# Fitting a nanobody to a YlxP-like protein

How can a binder cover exposed hydrocarbon without stranding the charges and backbone groups beside it? This site on a YlxP-like protein from Carnobacteriaceae mixes nonpolar and acidic side chains across a helix and strands, next to a polar loop. Polar groups that lose their water need new partners.

Target sequence: MILMGVEVTLLIFDSYSLKEKRSVIKSILRRTENRHHLSAAEVGDMEMHNKSVLGFGIVSNNRTLCRKRLEAVLSEIEANYEVEILDYNWLEA

Starting nanobody (VHH): QVQLVETGGGLVQPGGSLRLSCTASGFTFSNYNLRWVRQAPGKGLEWLSGILRNQDLKTYADSVKGRFTISRDNAKNTLYLQMNSLQPDDTAVYFCAAFLVLSSEDYLSVIPIGYWGQGTQVTVSS

Folding the sequences together gives this model.
């Protein structure tokens, strides 16, 4: 069993309050869960007005496929939202 | 004096290839996340690709995935974009950008500091 995740640190452009940030984050989490059938949550920087750490996780029997799917999620986020990836951390249990 | 200079643009036929370079000076290149964007005539900016300072994560827009490859050489302070299978719709001015973030005074926000090049023209035409 492969259990793989990624923590990604995002800058959210034009976000000046927790309310504005949380609106963007909620949209990202809902879209990625629906489109990719994975677990997603905000896992850090909860108090920041324009920065967030999101966690994404999947289980499979194929490490290469897990990695490629999670990379596709990150590319989709950057392409469809006014955000910037600042950092990331791969996790494997 | 911070500077980013794109080179390698030009006229190419459909199906051709170009390699863009973006050479940086005036800052510690290896500490910055980098990206390529383009602007087609009469259109807004389109994000194409990003590469983080540790070079392990590369991201691509669907419109260029499989055709374009981003890379960086920190020893030469240079970002690259290898563009293959070029189509007329790829005609645009191509910009590189570098950025980092600083904390705000109250530590509740980050302030992005970004540098942009002046762009290089790529024209794909018969």
């Amino acid at each position: 069993m492969i259990l793989m995740g990624v923590e990604v640190t995002l800058l959210i452009f034009d976000s000046y309050s927790l309310k504005e940030k949380r609106s963007v984050i909620k949209s990202i989490l809902r879209r990625t869960e629906n489109r990719h059938h994975l677990s997603a949550a905000e896992v850090g920087d909860m108090e920041m007005h324009n920065k967030s750490v999101l966690g994404f996780g999947i289980v499979s029997n194929n490490r290469t496929l897990c990695r490629k799917r999670l990379e596709a999620v990150l590319s989709e986020i950057e392409a469809n939202y006014e955000v910037e990836i600042l950092d990331y951390n791969w996790l494997e249990a | 004096q911070v500077q980013l200079v794109e080179t390698g643009g030009g006229l190419v036929q459909p199906g051709g290839s170009l390699r863009l370079s973006c050479t940086a000076s005036g800052f510690t290149f290896s500490n910055y996340n980098l990206r390529w964007v383009r602007q087609a005539p009469g259109k807004g900016l389109e994000w194409l690709s990003g590469i983080l300072r540790n070079q392990d994560l590369k991201t691509y827009a669907d419109s260029v995935k499989g055709r374009f490859t981003i890379s960086r050489d920190n020893a030469k302070n240079t970002l690259y974009l290898q563009m293959n299978s070029l189509q007329p719709d790829d005609t645009a001015v191509y910009f590189c950008a570098a950025f980092l973030v600083l904390s705000s005074e109250d530590y509740l926000s980050v302030i992005p500091i970004g540098y942009w090049g002046q762009g290089t023209q790529v024209t794909v035409s018969s």

All structures and binding effects here are computed, not measured. Numbering is sequential along each chain and follows no antibody scheme; residues are the binder's unless marked as the target's.

Of the binding loops, CDR1 initially hydrogen-bonds to the backbone of target Ile85 and Leu86, CDR2 covers target Leu74, Ile85 and Tyr88, and CDR3 reaches target Leu11 and His49. Each trial is compared with the template, the best design so far.

## Trial 1: N54D/Y107K/L108N

Problem: What follows from adding an acid to CDR2 and making CDR3 more polar?

Solution: The combination is predicted to be beneficial and becomes the template. Asp54 loses asparagine's hydrogen bond and packing with target Tyr88. Lys107, like tyrosine, grazes target Met48, and Asn108 keeps leucine's contacts with target His49. New packing of Phe99 and Val101 against target Phe13 and Leu11, respectively, may contribute.

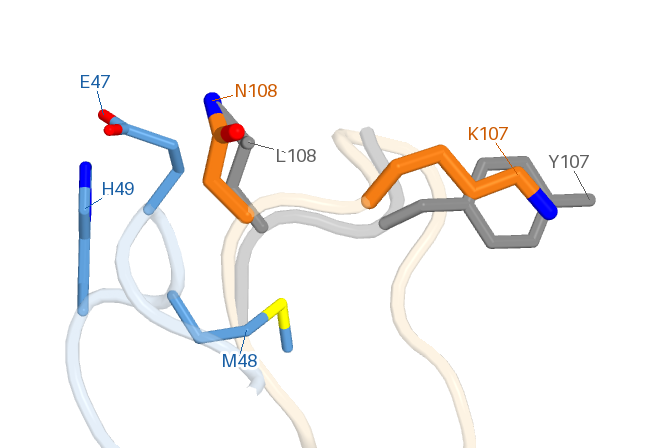
L108N and Y107K near target Met48 and His49, with old side chains gray, new ones orange and target residues blue. Dashes in these pictures mark polar contacts in a single prediction; the text follows the consensus of the predictions, so the two can differ.

## Trial 2: Q55V/T59S

Problem: How does CDR2 respond to a valine and one less methyl group at position 59?

Solution: Binding is much less likely, by the model, which finds no reliable arrangement. Gln55 has no stable contact in the template, whereas Thr59 rests against target Leu74, Ser75 and Glu78, so the missing methyl is a plausible cause.

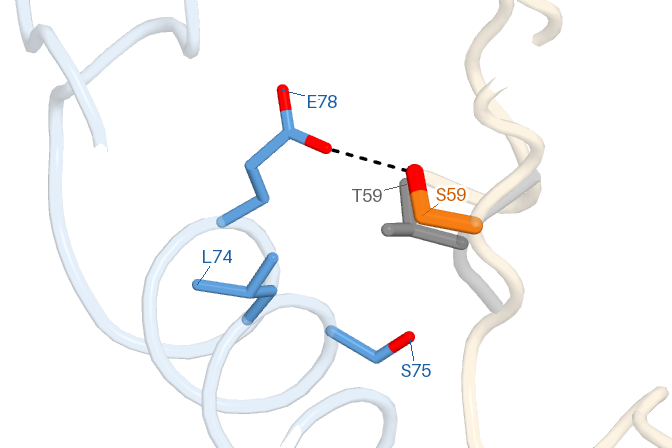
T59S beside target Leu74, Ser75 and Glu78.

## Trial 3: Q55G/D56G

Problem: What if two neighboring CDR2 residues become glycine?

Solution: This is predicted to be helpful, and both glycines carry forward. Position 55 still lacks a stable contact, and 56 remains peripheral. Glycine may ease the loop's turn: in the new template, Asp54 hydrogen-bonds to target Tyr88 and lies against it.

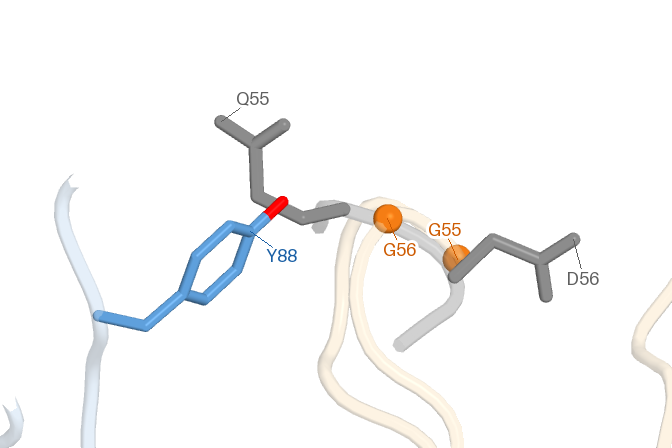
D56G and Q55G near target Tyr88.

## Trial 4: K107Y/N108G/S109H

Problem: How do two rings flanking a glycine fare in CDR3?

Solution: They are predicted to destabilize the complex greatly. Tyr107 gains a backbone hydrogen bond to target His49, and His109 bonds to target Asn50. Gly108, however, loses asparagine's packing against target His49; that loss, or a looser loop, may outweigh the gains.

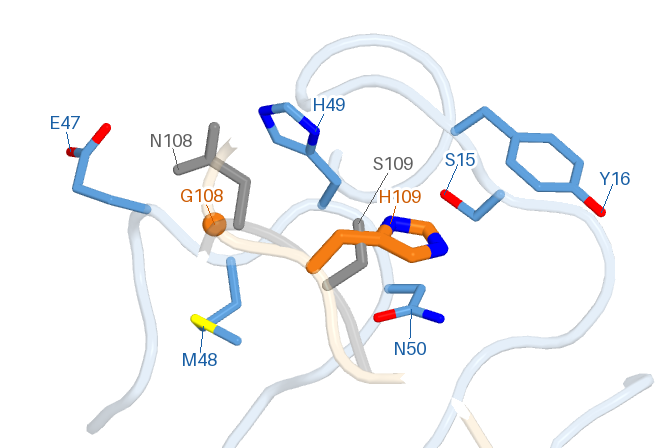
N108G and S109H with target Tyr16, His49 and Asn50.

## Trial 5: D54N/N108L/S109D

Problem: Suppose positions 54 and 108 revert while 109 turns acidic?

Solution: The predicted effect is strongly deleterious. Asp109 adds a hydrogen bond to target His49, and Leu108 preserves the contacts there. Asn54 only brushes target Tyr88, suggesting that aspartate's lost hydrogen bond and packing matter in this template.

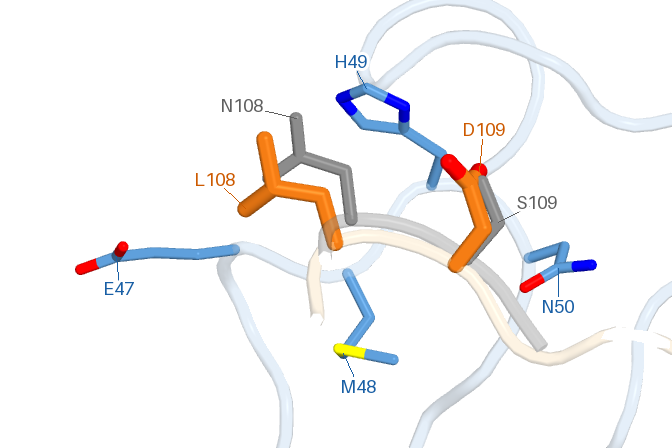
N108L and S109D near target His49 and Asn50.

## Trial 6: T59Q/N108H

Problem: What comes of a longer polar side chain in CDR2 and a histidine in CDR3?

Solution: The pair is predicted to be harmful. His108 retains asparagine's contacts. Gln59 still meets target Leu74 and Ser75 but lacks threonine's hydrogen bond to target Glu78, perhaps because its amide sits farther out. Arg53 also loses its salt bridge to target Asp87.

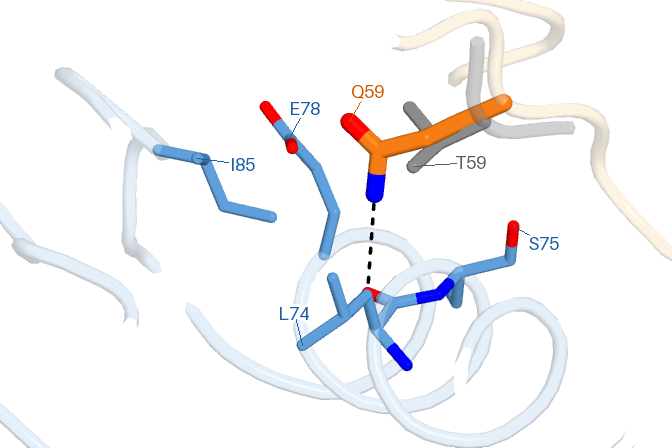
T59Q among target Leu74, Ser75 and Glu78.

## Trial 7: D54N/N108T

Problem: What do two swaps between small polar residues do?

Solution: They make binding far less likely, by the model. Thr108 holds target His49 as asparagine does, but Asn54 again loses the hydrogen bond to target Tyr88. A charged carboxylate generally accepts hydrogen bonds more strongly than an amide, which may explain the difference.

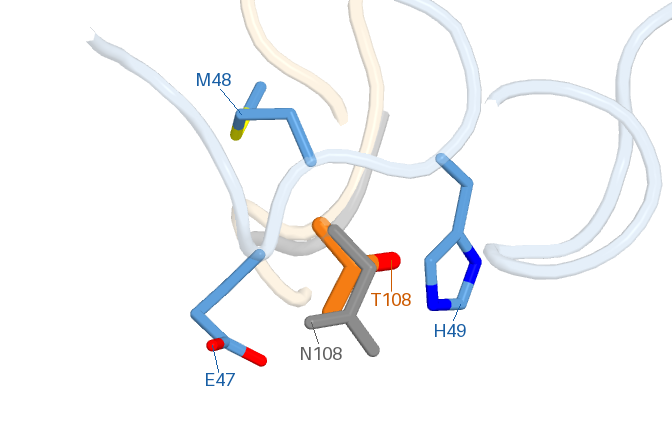
N108T beside target Glu47, Met48 and His49.

## Trial 8: T59Y/S109H

Problem: What happens when rings replace small hydroxyl side chains in CDR2 and CDR3?

Solution: Severe destabilization is predicted. Tyr59 keeps the hydrogen bond to target Glu78 and reaches target Ile85, but leaves target Leu74. His109, like serine, makes only glancing contact. Arg53 loses its bond to the backbone of target Leu86, so tyrosine's bulk may displace CDR2.

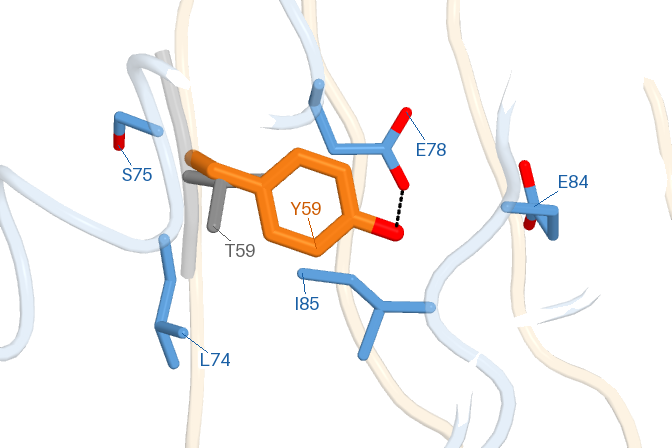
T59Y with target Leu74, Glu78 and Ile85.

## Trial 9: G56A/L57I

Problem: How does CDR2 take an added methyl and a shifted branch?

Solution: The substitutions are predicted to be very harmful. Leu57 spans target Leu74, Ile85 and Tyr88; Ile57 abandons the latter two for target Glu71, which Ala56 also skims. Asn33 and Arg53 lose bonds to the backbone of target Leu86, suggesting a shifted interface.

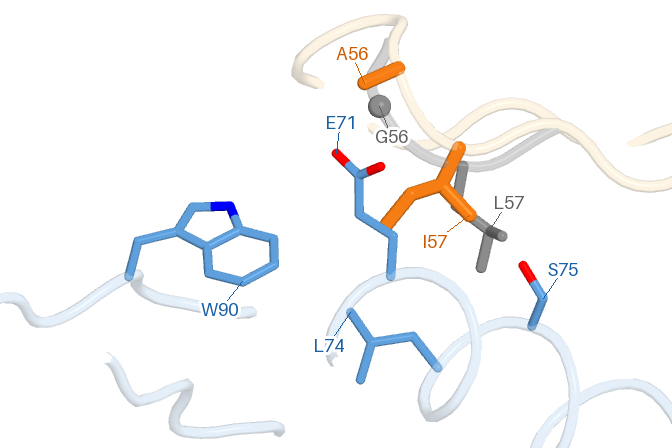
L57I and G56A near target Glu71 and Leu74, with the old binder laid onto the new pose.

## Trial 10: L57V/S109D

Problem: What about a shorter hydrocarbon in CDR2 with an acid in CDR3?

Solution: By the model, this variant is much less likely to bind. Val57 keeps target Tyr88 but loses target Leu74 and Ile85, while Asp109 stays as peripheral as serine. As with isoleucine, branching next to the backbone seems to sacrifice leucine's reach.

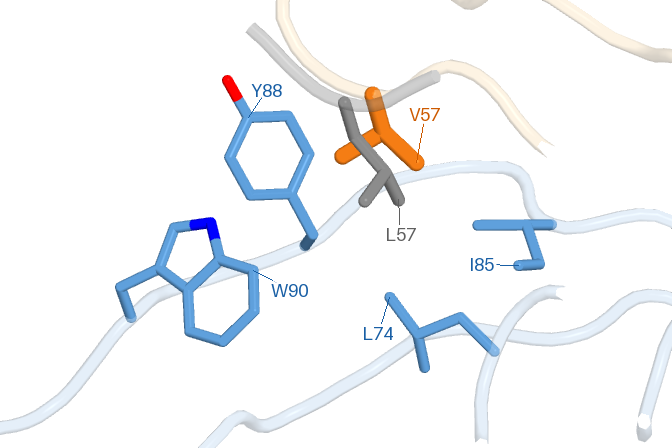
L57V among target Leu74, Ile85 and Tyr88.

## Trial 11: D54N/P112V

Problem: What results from pairing an amide at 54 with valine for CDR3's proline?

Solution: The result is predicted to be highly deleterious. Val112 covers target Leu11 as proline does, but Val110 leaves target Lys51, and Asn54 lacks the bond to target Tyr88. Lost loop rigidity could compound the CDR2 change.

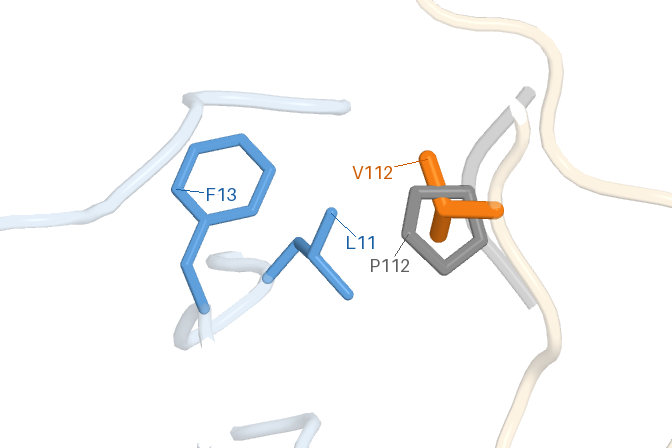
P112V near target Leu11 and Phe13.

## Trial 12: D54L/G56V/T59N

Problem: How does CDR2 fare with two hydrophobic residues and an amide?

Solution: The set is predicted to be very harmful, and no dependable complex emerges. It removes the side chains that hydrogen-bond to target Tyr88 and Glu78, plus a flexible glycine; their effects cannot be separated.

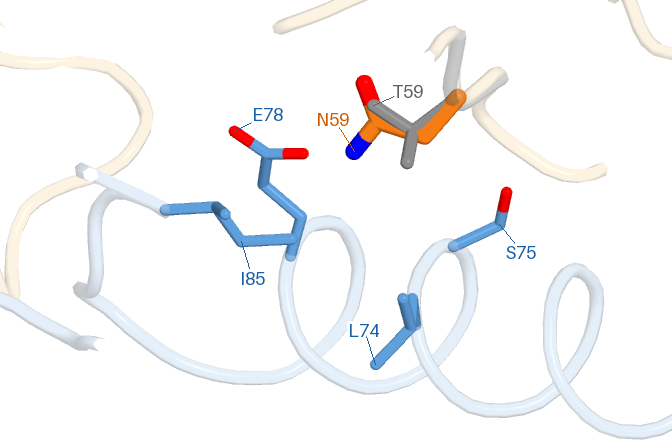
T59N near target Leu74 and Glu78, with the variant laid onto the template's pose.

## Trial 13: N108H/V110H

Problem: What do two histidines do in CDR3?

Solution: Binding becomes far less likely, by the model, and the binder's placement is uncertain. Val110 in the template lies against target Lys51 and bonds through its backbone to target Asn50. His108 keeps its contacts in trial 6, so suspicion leans toward position 110.

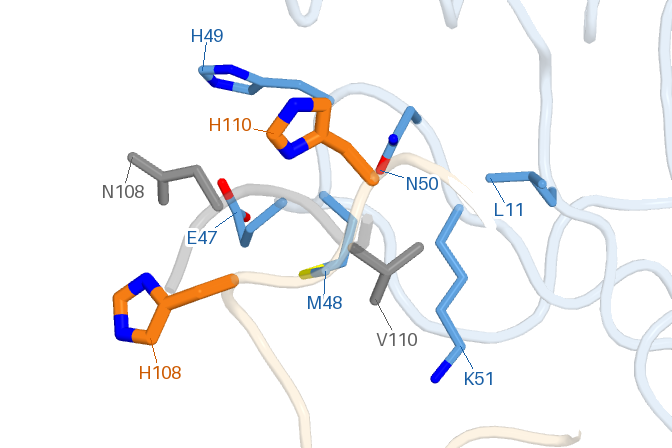
V110H and N108H near target His49, Asn50 and Lys51, overlaid on the template's pose.

## Trial 14: D54V/N108L/V110S

Problem: What if positions 54 and 108 turn nonpolar while 110 turns polar?

Solution: A large destabilization is predicted, with no trustworthy structure to inspect. Valine cannot reproduce Asp54's side-chain bond to target Tyr88, and serine offers less hydrocarbon to target Lys51; either could matter.

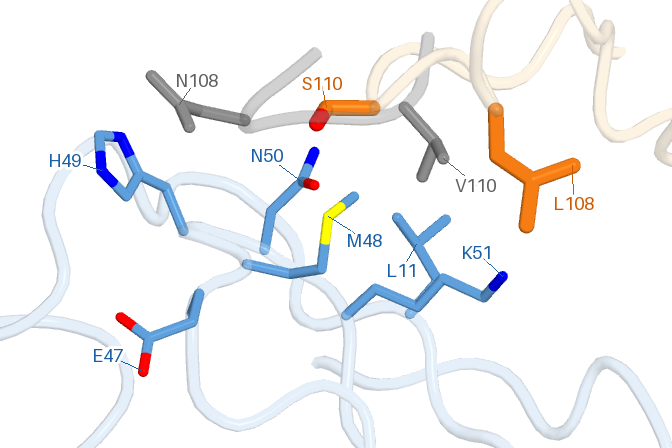
V110S and N108L near target His49 and Lys51, superimposed on the template's pose.

## Trial 15: D54L/N108G/S109I

Problem: How do branched hydrocarbons at 54 and 109 combine with glycine at 108?

Solution: Together they are predicted to be strongly deleterious. Ile109 gains packing with target Tyr16, His49 and Asn50. That apparently cannot offset Leu54 leaving target Tyr88, Gly108 losing its packing, and Arg53 releasing target Leu86 and Asp87.

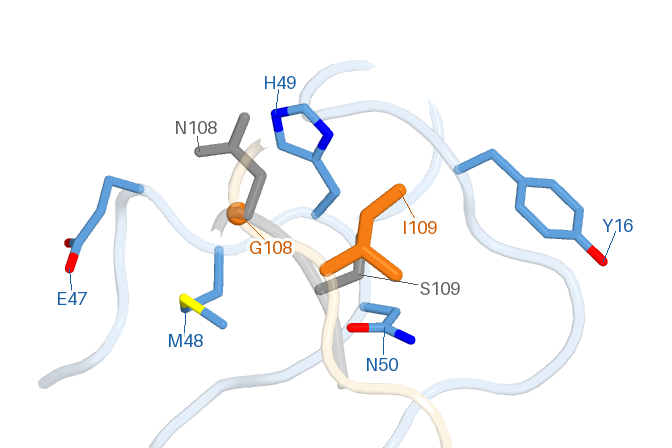
N108G and S109I with target Tyr16, His49 and Asn50.

## Trial 16: Y32F/F99L/S109H

Problem: What follows from removing a CDR1 hydroxyl and placing leucine and histidine in CDR3?

Solution: The trio is predicted to stabilize the complex and becomes the template. Leu99 settles against target Glu84, which phenylalanine only grazes, perhaps because leucine fits more easily. Phe32 and His109 change no contacts of their own. Thr59 gains packing with target Glu78, although Val110 leaves target Lys51.

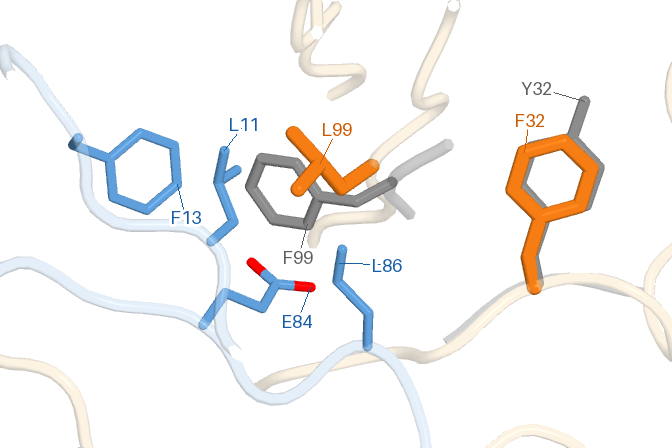
F99L and Y32F with target Leu11, Glu84 and Leu86.

## Trial 17: D54W/L99V

Problem: What happens when position 54 grows and 99 shrinks?

Solution: The change is predicted to be very harmful, leaving the binding geometry unresolved. Tryptophan may crowd target Tyr88 where aspartate bonds to it, and valine may fall short of target Glu84.

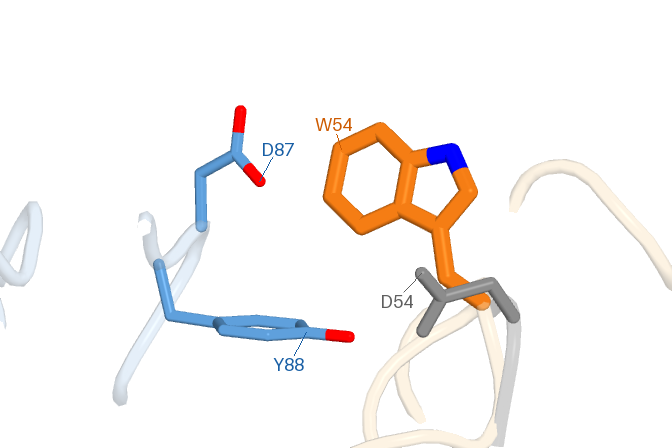
D54W near target Asp87 and Tyr88, overlaid on the template's pose.

## Trial 18: L100N/G114D

Problem: How does CDR3 respond to another amide and another acid?

Solution: The pair is predicted to be beneficial and is kept. Position 100 has no stable contact before or after, and Asp114 newly skims target Phe13. The benefit may be indirect: Leu99 reaches target Leu11 and Val110 regains target Lys51, though Pro112 leaves target Phe13.

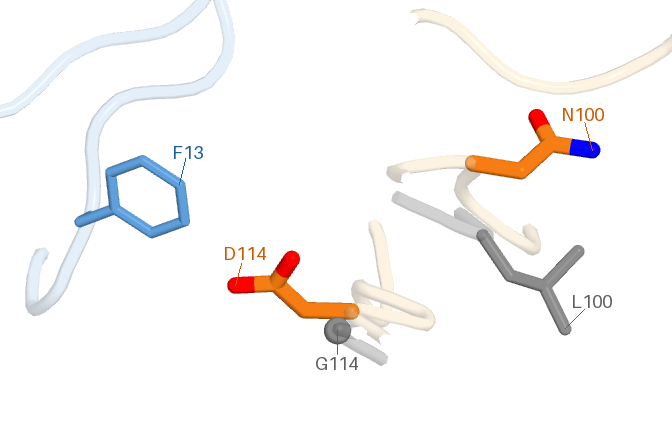
G114D and L100N with target Phe13.

## What this target wants from a binder

The best design comes from trial 18 and is far more likely to bind than the start, by the model. It carries Y32F/N54D/Q55G/D56G/F99L/L100N/Y107K/L108N/S109H/G114D.

Final sequence: QVQLVETGGGLVQPGGSLRLSCTASGFTFSNFNLRWVRQAPGKGLEWLSGILRDGGLKTYADSVKGRFTISRDNAKNTLYLQMNSLQPDDTAVYFCAALNVLSSEDKNHVIPIDYWGQGTQVTVSS

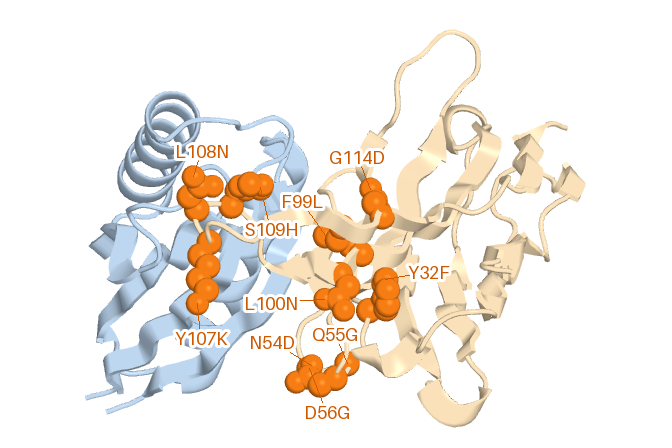
The final complex, with the target pale blue, the binder pale orange and side chains that differ from the start as orange spheres.

Because substitutions always come in groups here, preferences at single positions are inferences. In CDR2, the predictions favor Leu57 spanning target Leu74, Ile85 and Tyr88, and Thr59 combining compact packing with a hydrogen bond to target Glu78. They also favor Asp54 bonding to target Tyr88, followed by glycines at 55 and 56.

In CDR3, they favor medium-sized hydrocarbons: Leu99 against target Leu11 and Glu84, and Val110 against target Lys51. Asn108 is preferred beside target His49, although several replacements make the same contacts, leaving that preference unexplained.

Untested positions complete the modelled interface. Asn33 and Arg53 bond to the target's strand backbone, Arg35 pairs with target Glu84, Val101 covers target Leu86, and framework Trp47 and Tyr60 meet the target's helix.

The predictions argue against replacing Asp54, branching early at 57, resizing 59 or making 110 polar. Extra contacts at 109 rescue none of the variants that gain them, so preserving the existing fit appears to count for more than adding contacts at its edge.